Mutations in an antibody Fv modelled against a DUF1805 domain-containing protein

The target is a DUF1805 domain-containing protein from Anaeramoeba flamelloides.

Target sequence: MSIKKYVYEKIDLKLPLLIIKAKNGLLGCGYLNIETFNKTGESCAIVSGVSTHESMFEALVKFVSKAAQEKGVEKGMTGLEALELMNL

Starting Fv, with its heavy (H:) and light (L:) chains each numbered sequentially: VH: QVQLVQSGAEVKKPGSSVKVSCKASGYTFPTFIIHWVRQAPGQGLEWMGVIIAGAGLTDYNQRFKGRVTITADESTSTAYMELSSLRSEDTAVYYCARVDDDTGGLYYWGQGTLVTVSS VL: DIVMTQTPLSLSVTPGQPASISCRSSRSLSKNDRNTDLHWYLQKPGQSPQLLIYKVSNRAIGVPDRFSGSGSGTDFTLKISRVEAEDVGVYYCSQVEEFRFTFGQGTKLEIK

Here is the predicted structure of the unmutated complex.
């Protein structure tokens, strides 16, 4: 219902570092390294080529952490689909 | 290429509702995001709200809270803005628009829909 | 909510002369200037708005180099180095924060 069920983080670097946090995982941008999240055991999906949180919802997932895979997150799904799975 | 085509002009009585449509094309994914912006005659642009279609996620300008409902039909790639309890000051051109990721701005605009509210 | 305030609201310019439009936000738009979501739109008579300048100083595709944007913090400026007849219309600054756009009141540019 509300877009505010997710938490939005932005760090202004040369390009924006963008994160959308769900209840049980996060969608990150190309600044993030998926192997770090595999090391921590966190659920993470990564999209690339995005400059806004808005575009992250439409972008296709490029990398998926092991914990996110266990929630059904897969490469090639939209950022929105990944977030919804990680918000269960 | 993204293209936004809106429904035609409408004349409404005070207290009624209006539902404006915005058909998006050039989209290949099930998720699309549409903003609504209105412009009263001789006045400026006023953001009304946004929808992320796939999950029906919305946010609204609090000035319209309770009167604006934004919906989408994914099967037709169409977004809708419904404004209820119409008043004469709701007479405006209503635009749908979409952000371009490279710029972060509203790059794609529909042609606008004039809604006239008169007694 | 952030309030965007434009000055002047109306501007009458002789062709070939410069024009300058100010936009002020009620609070700072970014901690640094690199990713400030301050945009300018031009609405020509009878048309939908079009993106003119994005992220303070970047021209949208097809926008002539006589248009420039600058500013930081709360104070932003759109400049036209030499106004032409095709520049007639209303100019809006805007910001976006977490999907929410707010616009300045607009500046109507006319040719004398």
């Amino acid at each position: 219902m509300s877009i505010k069920k997710y938490v939005y983080e932005k760090i202004d670097l040369k390009l924006p570092l963008l994160i959308i946090k769900a209840k049980n995982g996060l969608l990150g941008c190309g600044y993030l390294n998926i192997e770090t999240f595999n090391k921590t055991g966190e659920s993470c999906a990564i999209v690339s080529g995005v400059s806004t949180h808005e575009s992250m919802f439409e972008a296709l997932v490029k990398f998926v952490s092991k914990a996110a895979q266990e929630k059904g997150v897969e490469k090639g799904m939209t950022g929105l689909e990944a977030l919804e799975l990680m918000n269960l | 290429q993204v293209q936004l085509v809106q429904s035609g002009a409408e004349v409404k009585k005070p207290g009624s509702s209006v539902k404006v449509s915005c058909k998006a094309s050039g989209y290949t994914f099930p998720t699309f995001i549409i903003h609504w912006v209105r412009q009263a005659p001789g006045q400026g642009l006023e953001w009304m709200g946004v929808i992320i279609a796939g999950a029906g996620l919305t946010d609204y300008n609090q000035r319209f809270k309770g009167r604006v409902t934004i919906t989408a039909d994914e099967s037709t790639s169409t977004a809708y803005m419904e404004l209820s309890s119409l008043r004469s000051e709701d007479t405006a051109v209503y635009y749908c628009a979409r952000v371009d990721d490279d710029t972060g701005g509203l790059y794609y605009w529909g042609q606008g829909t004039l809604v006239t509210v008169s007694s | 909510d952030i309030v965007m305030t434009q000055t002047p609201l109306s501007l009458s310019v002789t062709p070939g002369q410069p024009a300058s439009i100010s936009c002020r936000s009620s609070r700072s738009l970014s901690k640094n200037d690199r990713n400030t979501d301050l945009h300018w739109y031009l609405q020509k008579p009878g048309q939908s708005p079009q993106l003119l300048i994005y992220k303070v100083s970047n021209r949208a595709i097809g926008v002539p180099d006589r248009f420039s944007g600058s500013g930081s913090g709360t104070d932003f400026t759109l400049k036209i180095s030499r106004v032409e007849a095709e520049d007639v219309g209303v100019y809006y600054c805007s910001q976006v924060e977490e999907f929410r756009f707010t616009f300045g009141q607009g500046t109507k540019l006319e040719i004398k």

All structures and outcomes here are computational: a prediction, not an assay, decides how each variant is judged.

The first variant carries L:p.Phe99Asp in CDR-L3, where the phenylalanine lies against target Ile3, Tyr8, His53, Glu54 and Phe57. With this mutation, the Fv is predicted to bind far less readily than the starting design. No reliable pose emerges, but a short carboxylate would presumably leave the hydrophobic patch uncovered and bring negative charge close to target Glu54.

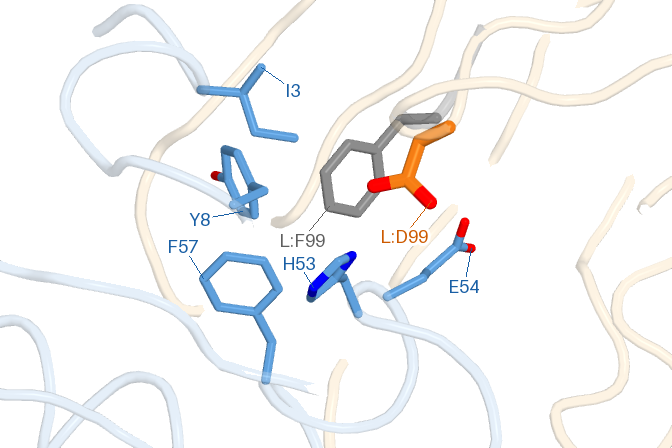
L:p.Phe99Asp laid onto the starting pose, with the old side chain gray, the new one orange, and target Ile3, Tyr8, His53, Glu54 and Phe57 blue. Throughout, dashed lines are the polar contacts of just the one model drawn; some don't hold up in repeat predictions, and the text doesn't count them.

L:p.Phe99Tyr adds a hydroxyl to the same ring. It leaves predicted binding about unchanged, and the starting design remains the current lead. The tyrosine keeps only target Ile3 and Tyr8, while H:Asp59 now meets target Lys4 and L:Asn35 meets target Leu15. An aromatic ring seems to preserve enough of the packing, perhaps helped by these gains elsewhere.

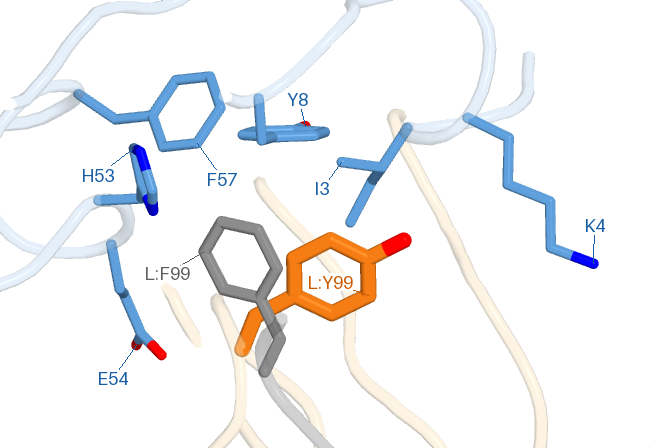
L:p.Phe99Tyr with target Ile3, Lys4, Tyr8, His53, Glu54 and Phe57.

H:p.Leu57Tyr replaces a CDR-H2 leucine that rests on Met1, Ile3, Lys5 and Tyr6 at the target's N terminus. This variant's modelled grip is far looser than before. The Fv cannot be placed with confidence, so the cause is uncertain, but a long, rigid ring may not fit where the leucine does.

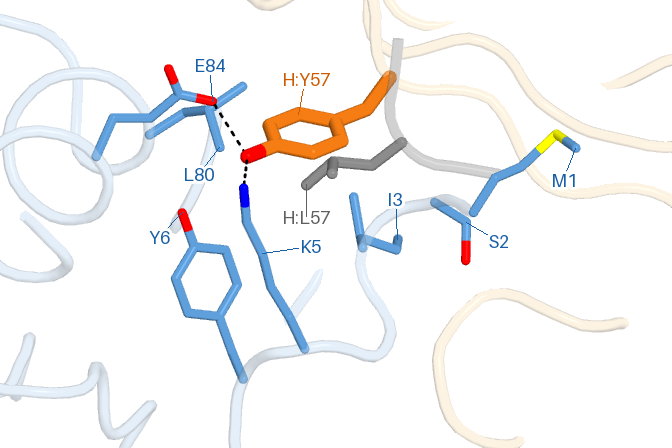
H:p.Leu57Tyr with target Met1, Ser2, Ile3, Lys5, Tyr6, Leu80 and Glu84.

H:p.Ile52Leu, also in CDR-H2, moves the branch point of a side chain touching target Ile3 and Phe57. Against the target, it makes for a worse predicted binder. Leucine keeps both partners and L:Asn32 gains a hydrogen bond to the backbone of target Leu13, but H:His35 no longer packs against target Glu54. The altered shape may disturb neighbouring residues, though the contacts offer no firm explanation.

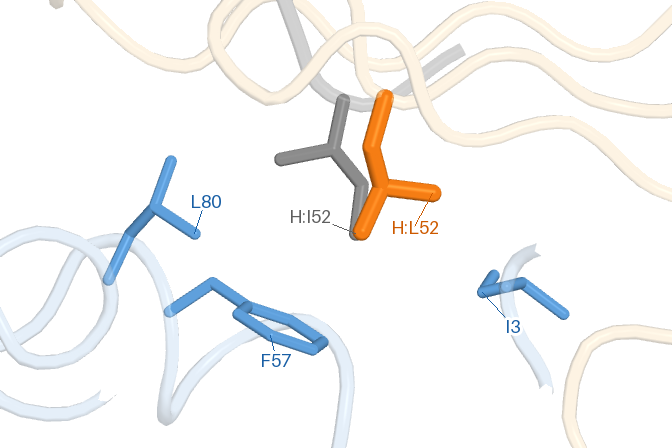
H:p.Ile52Leu with target Ile3, Phe57 and Leu80.

The next variant combines H:p.Tyr27His, H:p.Thr58Met and L:p.Lys31His. H:Tyr27 in CDR-H1 and L:Lys31 in CDR-L1 have no consistent target contact, whereas H:Thr58 in CDR-H2 forms backbone-to-backbone hydrogen bonds with target Met1 and Ile3. The Fv is now expected to bind less readily. Methionine preserves those bonds, L:His31 grazes target Asp12, and neighbouring CDR-L1 residues gain contact with target Leu13 and Leu15. These contacts do not explain the decline, and no single mutation can be blamed.

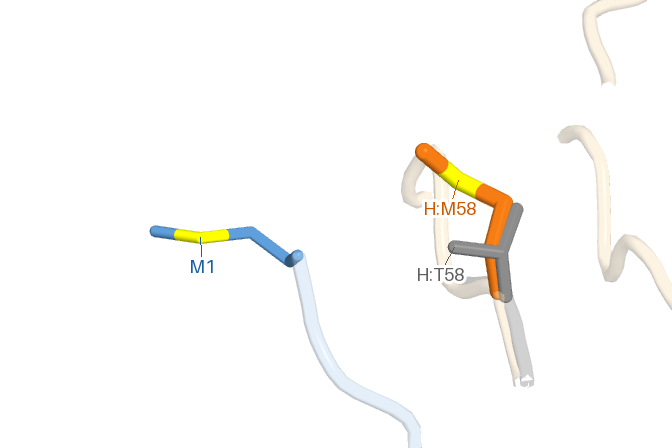
H:p.Thr58Met with target Met1.

H:p.Ile33Leu, L:p.Asn32Ile and L:p.Phe99Tyr are introduced together. In CDR-H1, H:Ile33 touches target Glu54 and Glu58, with a backbone hydrogen bond to the latter; L:Asn32 bonds to the backbone of target Asp12, and L:Phe99 covers the patch around target Tyr8. The combination weakens predicted binding. H:Leu33 adds contact with target Phe57, L:Ile32 lies against target Asp12 and Leu13, and L:Tyr99 again keeps only target Ile3 and Tyr8. Both hydrogen bonds disappear, as does the contact of H:Leu57 with target Tyr6, and these losses may outweigh a new salt bridge from H:Asp59 to target Lys4.

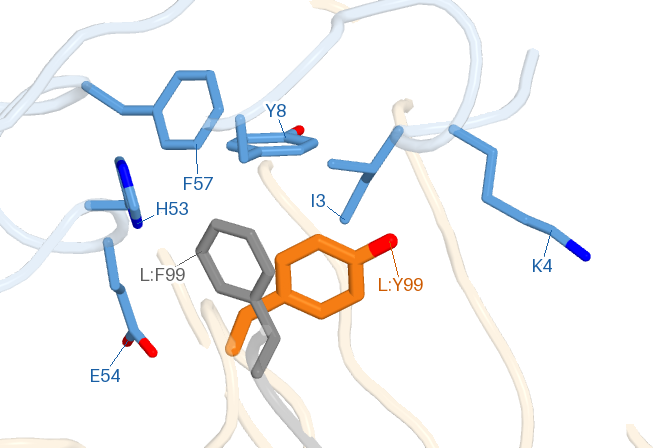
L:p.Phe99Tyr with target Ile3, Lys4, Tyr8, His53, Glu54 and Phe57.

L:p.Glu98Asp shortens a CDR-L3 side chain that only brushes target Tyr8. The computed grip is essentially no tighter or looser, so the starting design is still the current lead. Aspartate skims target Tyr8 and His53, and L:Arg34 comes near the similarly charged target Lys14. Keeping the charge at such a peripheral position probably changes little.

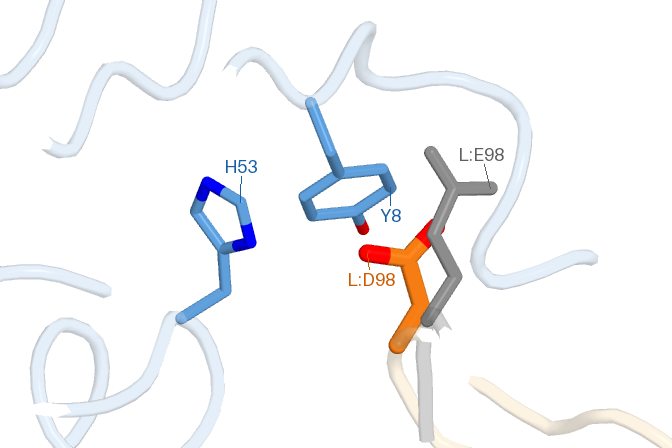
L:p.Glu98Asp with target Tyr8 and His53.

Another variant joins H:p.Pro30Arg, H:p.Ile52Leu and H:p.Asp101Asn, one in each heavy-chain CDR. H:Pro30 has no lasting target contact, H:Ile52 touches target Ile3 and Phe57, and H:Asp101 hydrogen-bonds to target Ser55. Together they make for a better predicted binder, which becomes the current lead. H:Arg30 lightly contacts target Leu80, Glu81 and Glu84, H:Leu52 sits against target Phe57 and Leu80, and H:Asn101 stays beside target Ser55 while hydrogen-bonding to target Glu58. H:Thr31 and H:Phe32 also gain packing, on target Thr78 and Glu58 respectively, although H:Ile33, H:His35 and H:Ala55 lose some. Adding a positive charge and removing a negative one plausibly suits these glutamate-rich helices. Neither change is tested alone, however, and the leucine is unfavourable by itself in the starting design, so the credit belongs to the set.

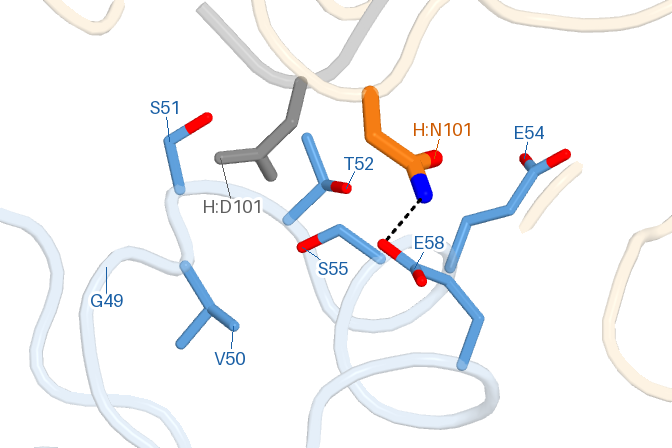
H:p.Asp101Asn with target Ser51, Thr52, Glu54, Ser55 and Glu58.

H:p.Phe32Arg replaces the CDR-H1 ring that now lies against target Glu58. The Fv is predicted to bind about as before, and the mutation is not retained. Arginine forms salt bridges with target Glu54 and Glu58, and the H:Ile33 backbone bonds to target Glu54, but H:Val99 loses its contact with that residue. The lost packing and the cost of stripping water from charged groups may cancel the gains.

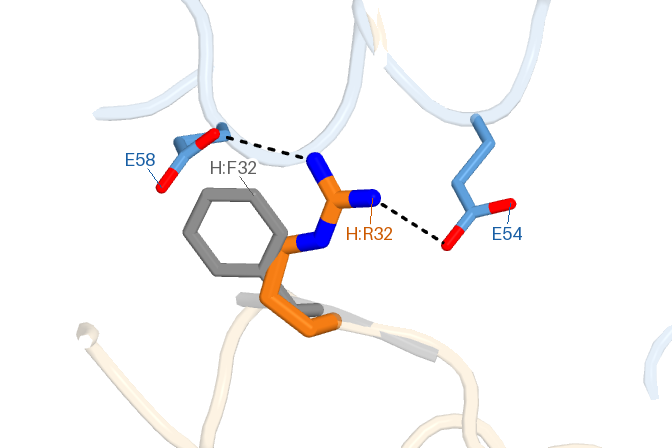
H:p.Phe32Arg with target Glu54 and Glu58.

H:p.Ala55Gly removes the methyl group from a CDR-H2 residue in marginal contact with target Leu80 and Glu84. It strengthens predicted binding and is carried into the current lead. Glycine makes no persistent contact itself, but H:Thr31 now reaches target Leu80. Less bulk or greater backbone freedom may let the heavy-chain loops settle more closely against this helix.

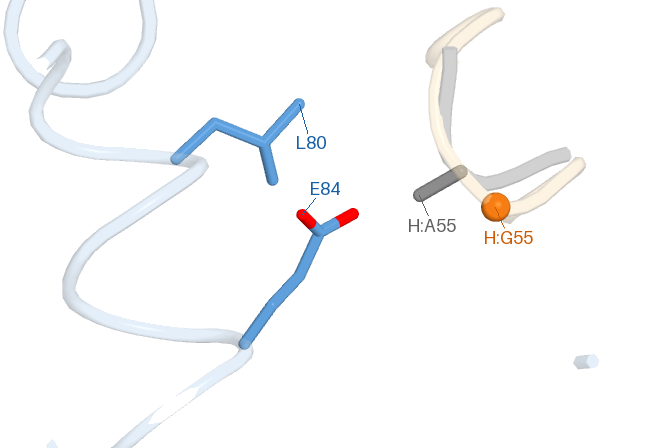
H:p.Ala55Gly with target Leu80 and Glu84.

L:p.Arg100His alters a CDR-L3 residue whose positive charge sits close to that of target Lys4. The modelled grip is about as tight as before, and the current lead stands. Histidine has no steady partner, H:Asp59 gains a salt bridge to target Lys4, and L:Glu98 packs against target Tyr8, while L:Phe99 loses target His53. Any relief from repulsion appears to be small or offset.

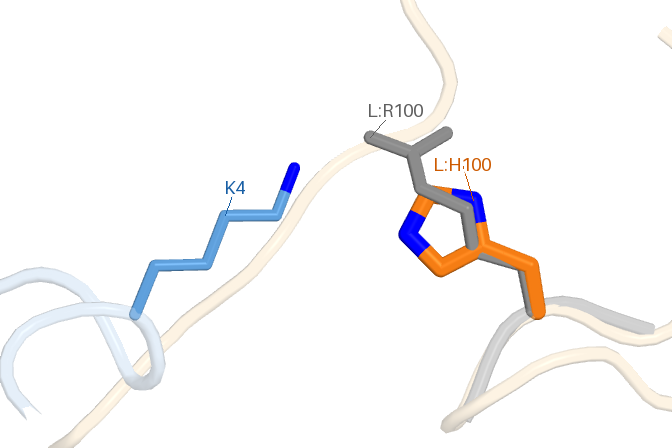
L:p.Arg100His with target Lys4.

H:p.Gly56Arg, L:p.Asn35Arg and L:p.Glu98Leu come as a set. In the current lead, H:Gly56 in CDR-H2 grazes target Met1, L:Asn35 in CDR-L1 rests on target Pro16, and L:Glu98 brushes target Tyr8. The set greatly weakens predicted binding. Yet H:Arg56 forms a backbone hydrogen bond with target Met1 and a salt bridge with target Glu84, L:Arg35 engages target Leu13 through Leu15, and L:Leu98 lies against target Tyr8. Meanwhile H:Arg30 loses its salt bridge to target Glu84, H:Phe32 leaves target Glu58, and L:Asn32 loses its bond to the backbone of target Lys14. The new contacts may be displacing more valuable ones.

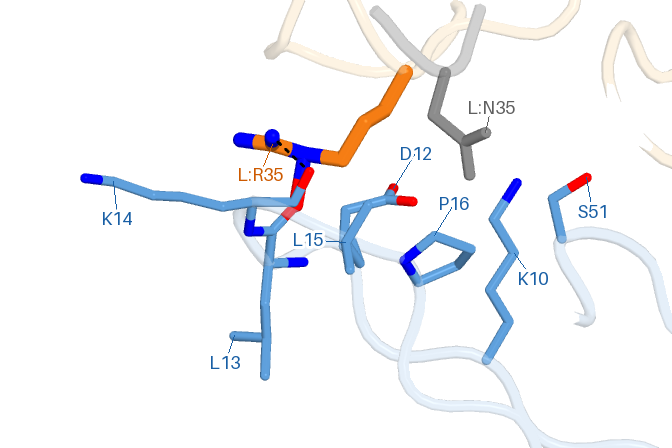
L:p.Asn35Arg with target Lys10, Asp12, Leu13, Lys14, Leu15 and Pro16.

H:p.Arg30Ile, H:p.Leu52Phe and L:p.Asn35His change residues that contact target Glu84, Phe57 and Pro16, respectively. Against the target, they make for a far worse predicted binder. There is no dependable pose from which to read new contacts. Isoleucine cannot keep the salt bridge, and the larger rings may crowd their sites, but these possibilities cannot be separated.

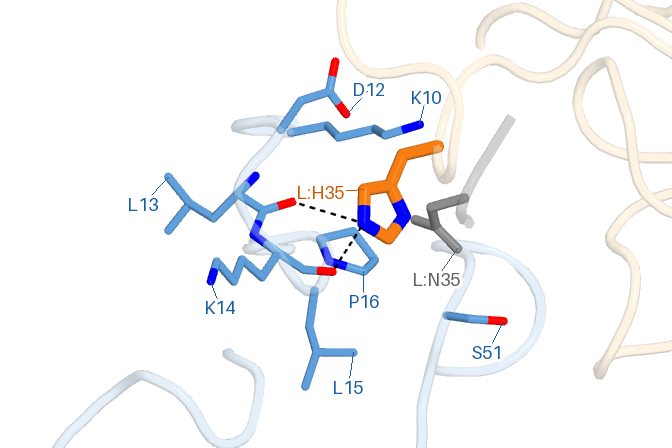
L:p.Asn35His with target Lys10, Asp12, Leu13, Lys14, Leu15 and Pro16.

H:p.Phe32Tyr puts a hydroxyl on the ring beside target Glu58. The Fv is expected to bind much as before, so the current lead is kept. Tyrosine retains the packing and adds a hydrogen bond to the same glutamate, which may do little more than replace a bond to water.

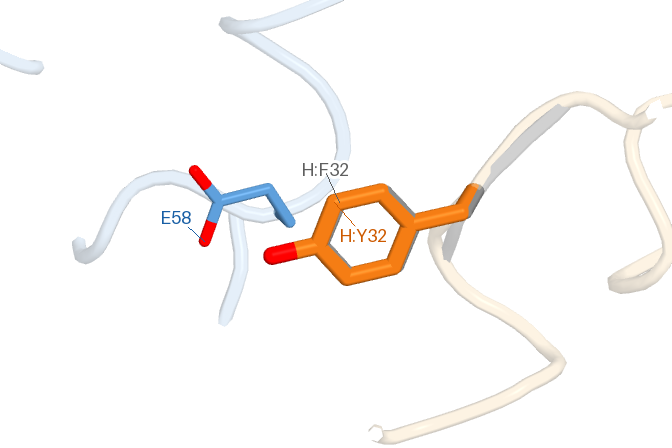
H:p.Phe32Tyr with target Glu58.

H:p.Gly54Asn, H:p.Gly56Leu and H:p.Asp59Glu all fall in CDR-H2. The original contacts are faint: H:Gly54 with target Leu80 and Glu84, H:Gly56 with target Met1, and H:Asp59 with target Ile3 and Lys4. This variant's computed grip is far looser than the current lead's. H:Asn54 packs against target Leu80 and H:Glu59 against target Ile3 and Lys4, while H:Leu56 only skims target Met1. H:Arg30 trades target Glu84 for Glu58, and H:Phe32 and L:Asn32 again lose their respective packing on target Glu58 and bond to target Lys14. Replacing the glycines may reshape the loop and shift the Fv, although no variant isolates this effect.

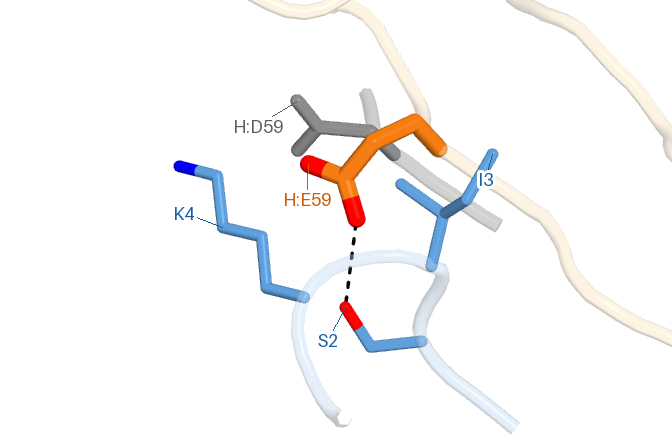
H:p.Asp59Glu with target Ser2, Ile3 and Lys4.

H:p.Asp59Tyr replaces the same aspartate, lightly touching target Ile3 and Lys4, with an aromatic residue. It leaves predicted binding essentially unchanged and is not adopted. Tyrosine contacts both residues more fully, H:Ile33 reaches target Ile3, and L:Glu98 forms a salt bridge with target Lys4, while L:Phe99 loses target His53. The site seems to accept a ring without net benefit.

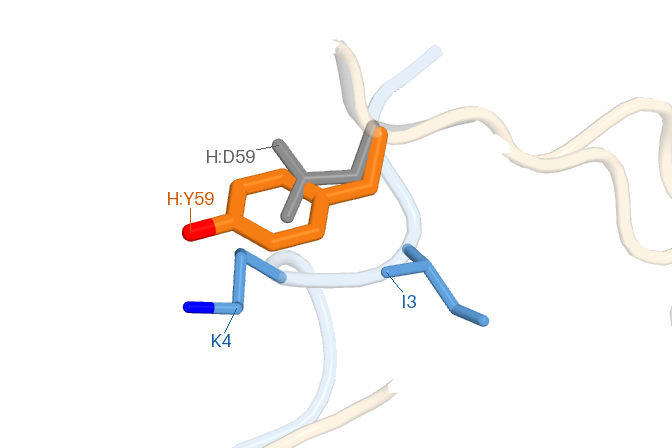
H:p.Asp59Tyr with target Ile3 and Lys4.

The best design overall carries H:p.Pro30Arg, H:p.Ile52Leu, H:p.Ala55Gly and H:p.Asp101Asn, with the light chain unaltered. It is predicted to bind far better than the starting Fv, and its interface is modelled with confidence.

Final Fv: VH: QVQLVQSGAEVKKPGSSVKVSCKASGYTFRTFIIHWVRQAPGQGLEWMGVILAGGGLTDYNQRFKGRVTITADESTSTAYMELSSLRSEDTAVYYCARVDNDTGGLYYWGQGTLVTVSS VL: DIVMTQTPLSLSVTPGQPASISCRSSRSLSKNDRNTDLHWYLQKPGQSPQLLIYKVSNRAIGVPDRFSGSGSGTDFTLKISRVEAEDVGVYYCSQVEEFRFTFGQGTKLEIK

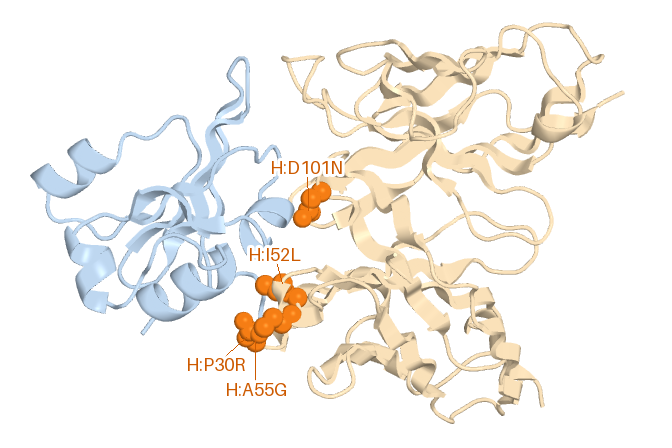
The whole final complex, with the target pale blue, the Fv pale orange, and side chains that differ from the start as orange spheres.

The predictions favour a binder that covers the target's hydrophobic residues with well-fitting side chains. L:Phe99, or a tyrosine in its place, supplies a ring for target Ile3 and Tyr8. H:Leu57 lies along the target's N terminus beside the backbone hydrogen bonds of H:Thr58, and H:Leu52 meets target Phe57, although leucine there features in an improvement only alongside other mutations. In CDR-L1, L:Asn32 bonds to the backbone of target Leu13 and Lys14, and L:Asn35 rests on target Pro16.

Facing the acidic helices, the predictions favour positive or neutral hydrogen-bond donors: H:Arg30 for target Glu84, H:Asn101 for target Glu58 and H:His35 for target Glu54. H:Thr31, H:Phe32, H:Ile33 and H:Val99 provide the surrounding packing, and H:Gly55 is preferred to alanine.

The clearest things to avoid are aspartate in place of L:Phe99 and tyrosine in place of H:Leu57. Enlarging the CDR-H2 glycines or L:Asn35, or losing the H:Arg30 salt bridge, also looks unfavourable, though only combined mutations support this. Extra contacts from replacing H:Phe32 or H:Asp59 are tolerated but bring no predicted gain.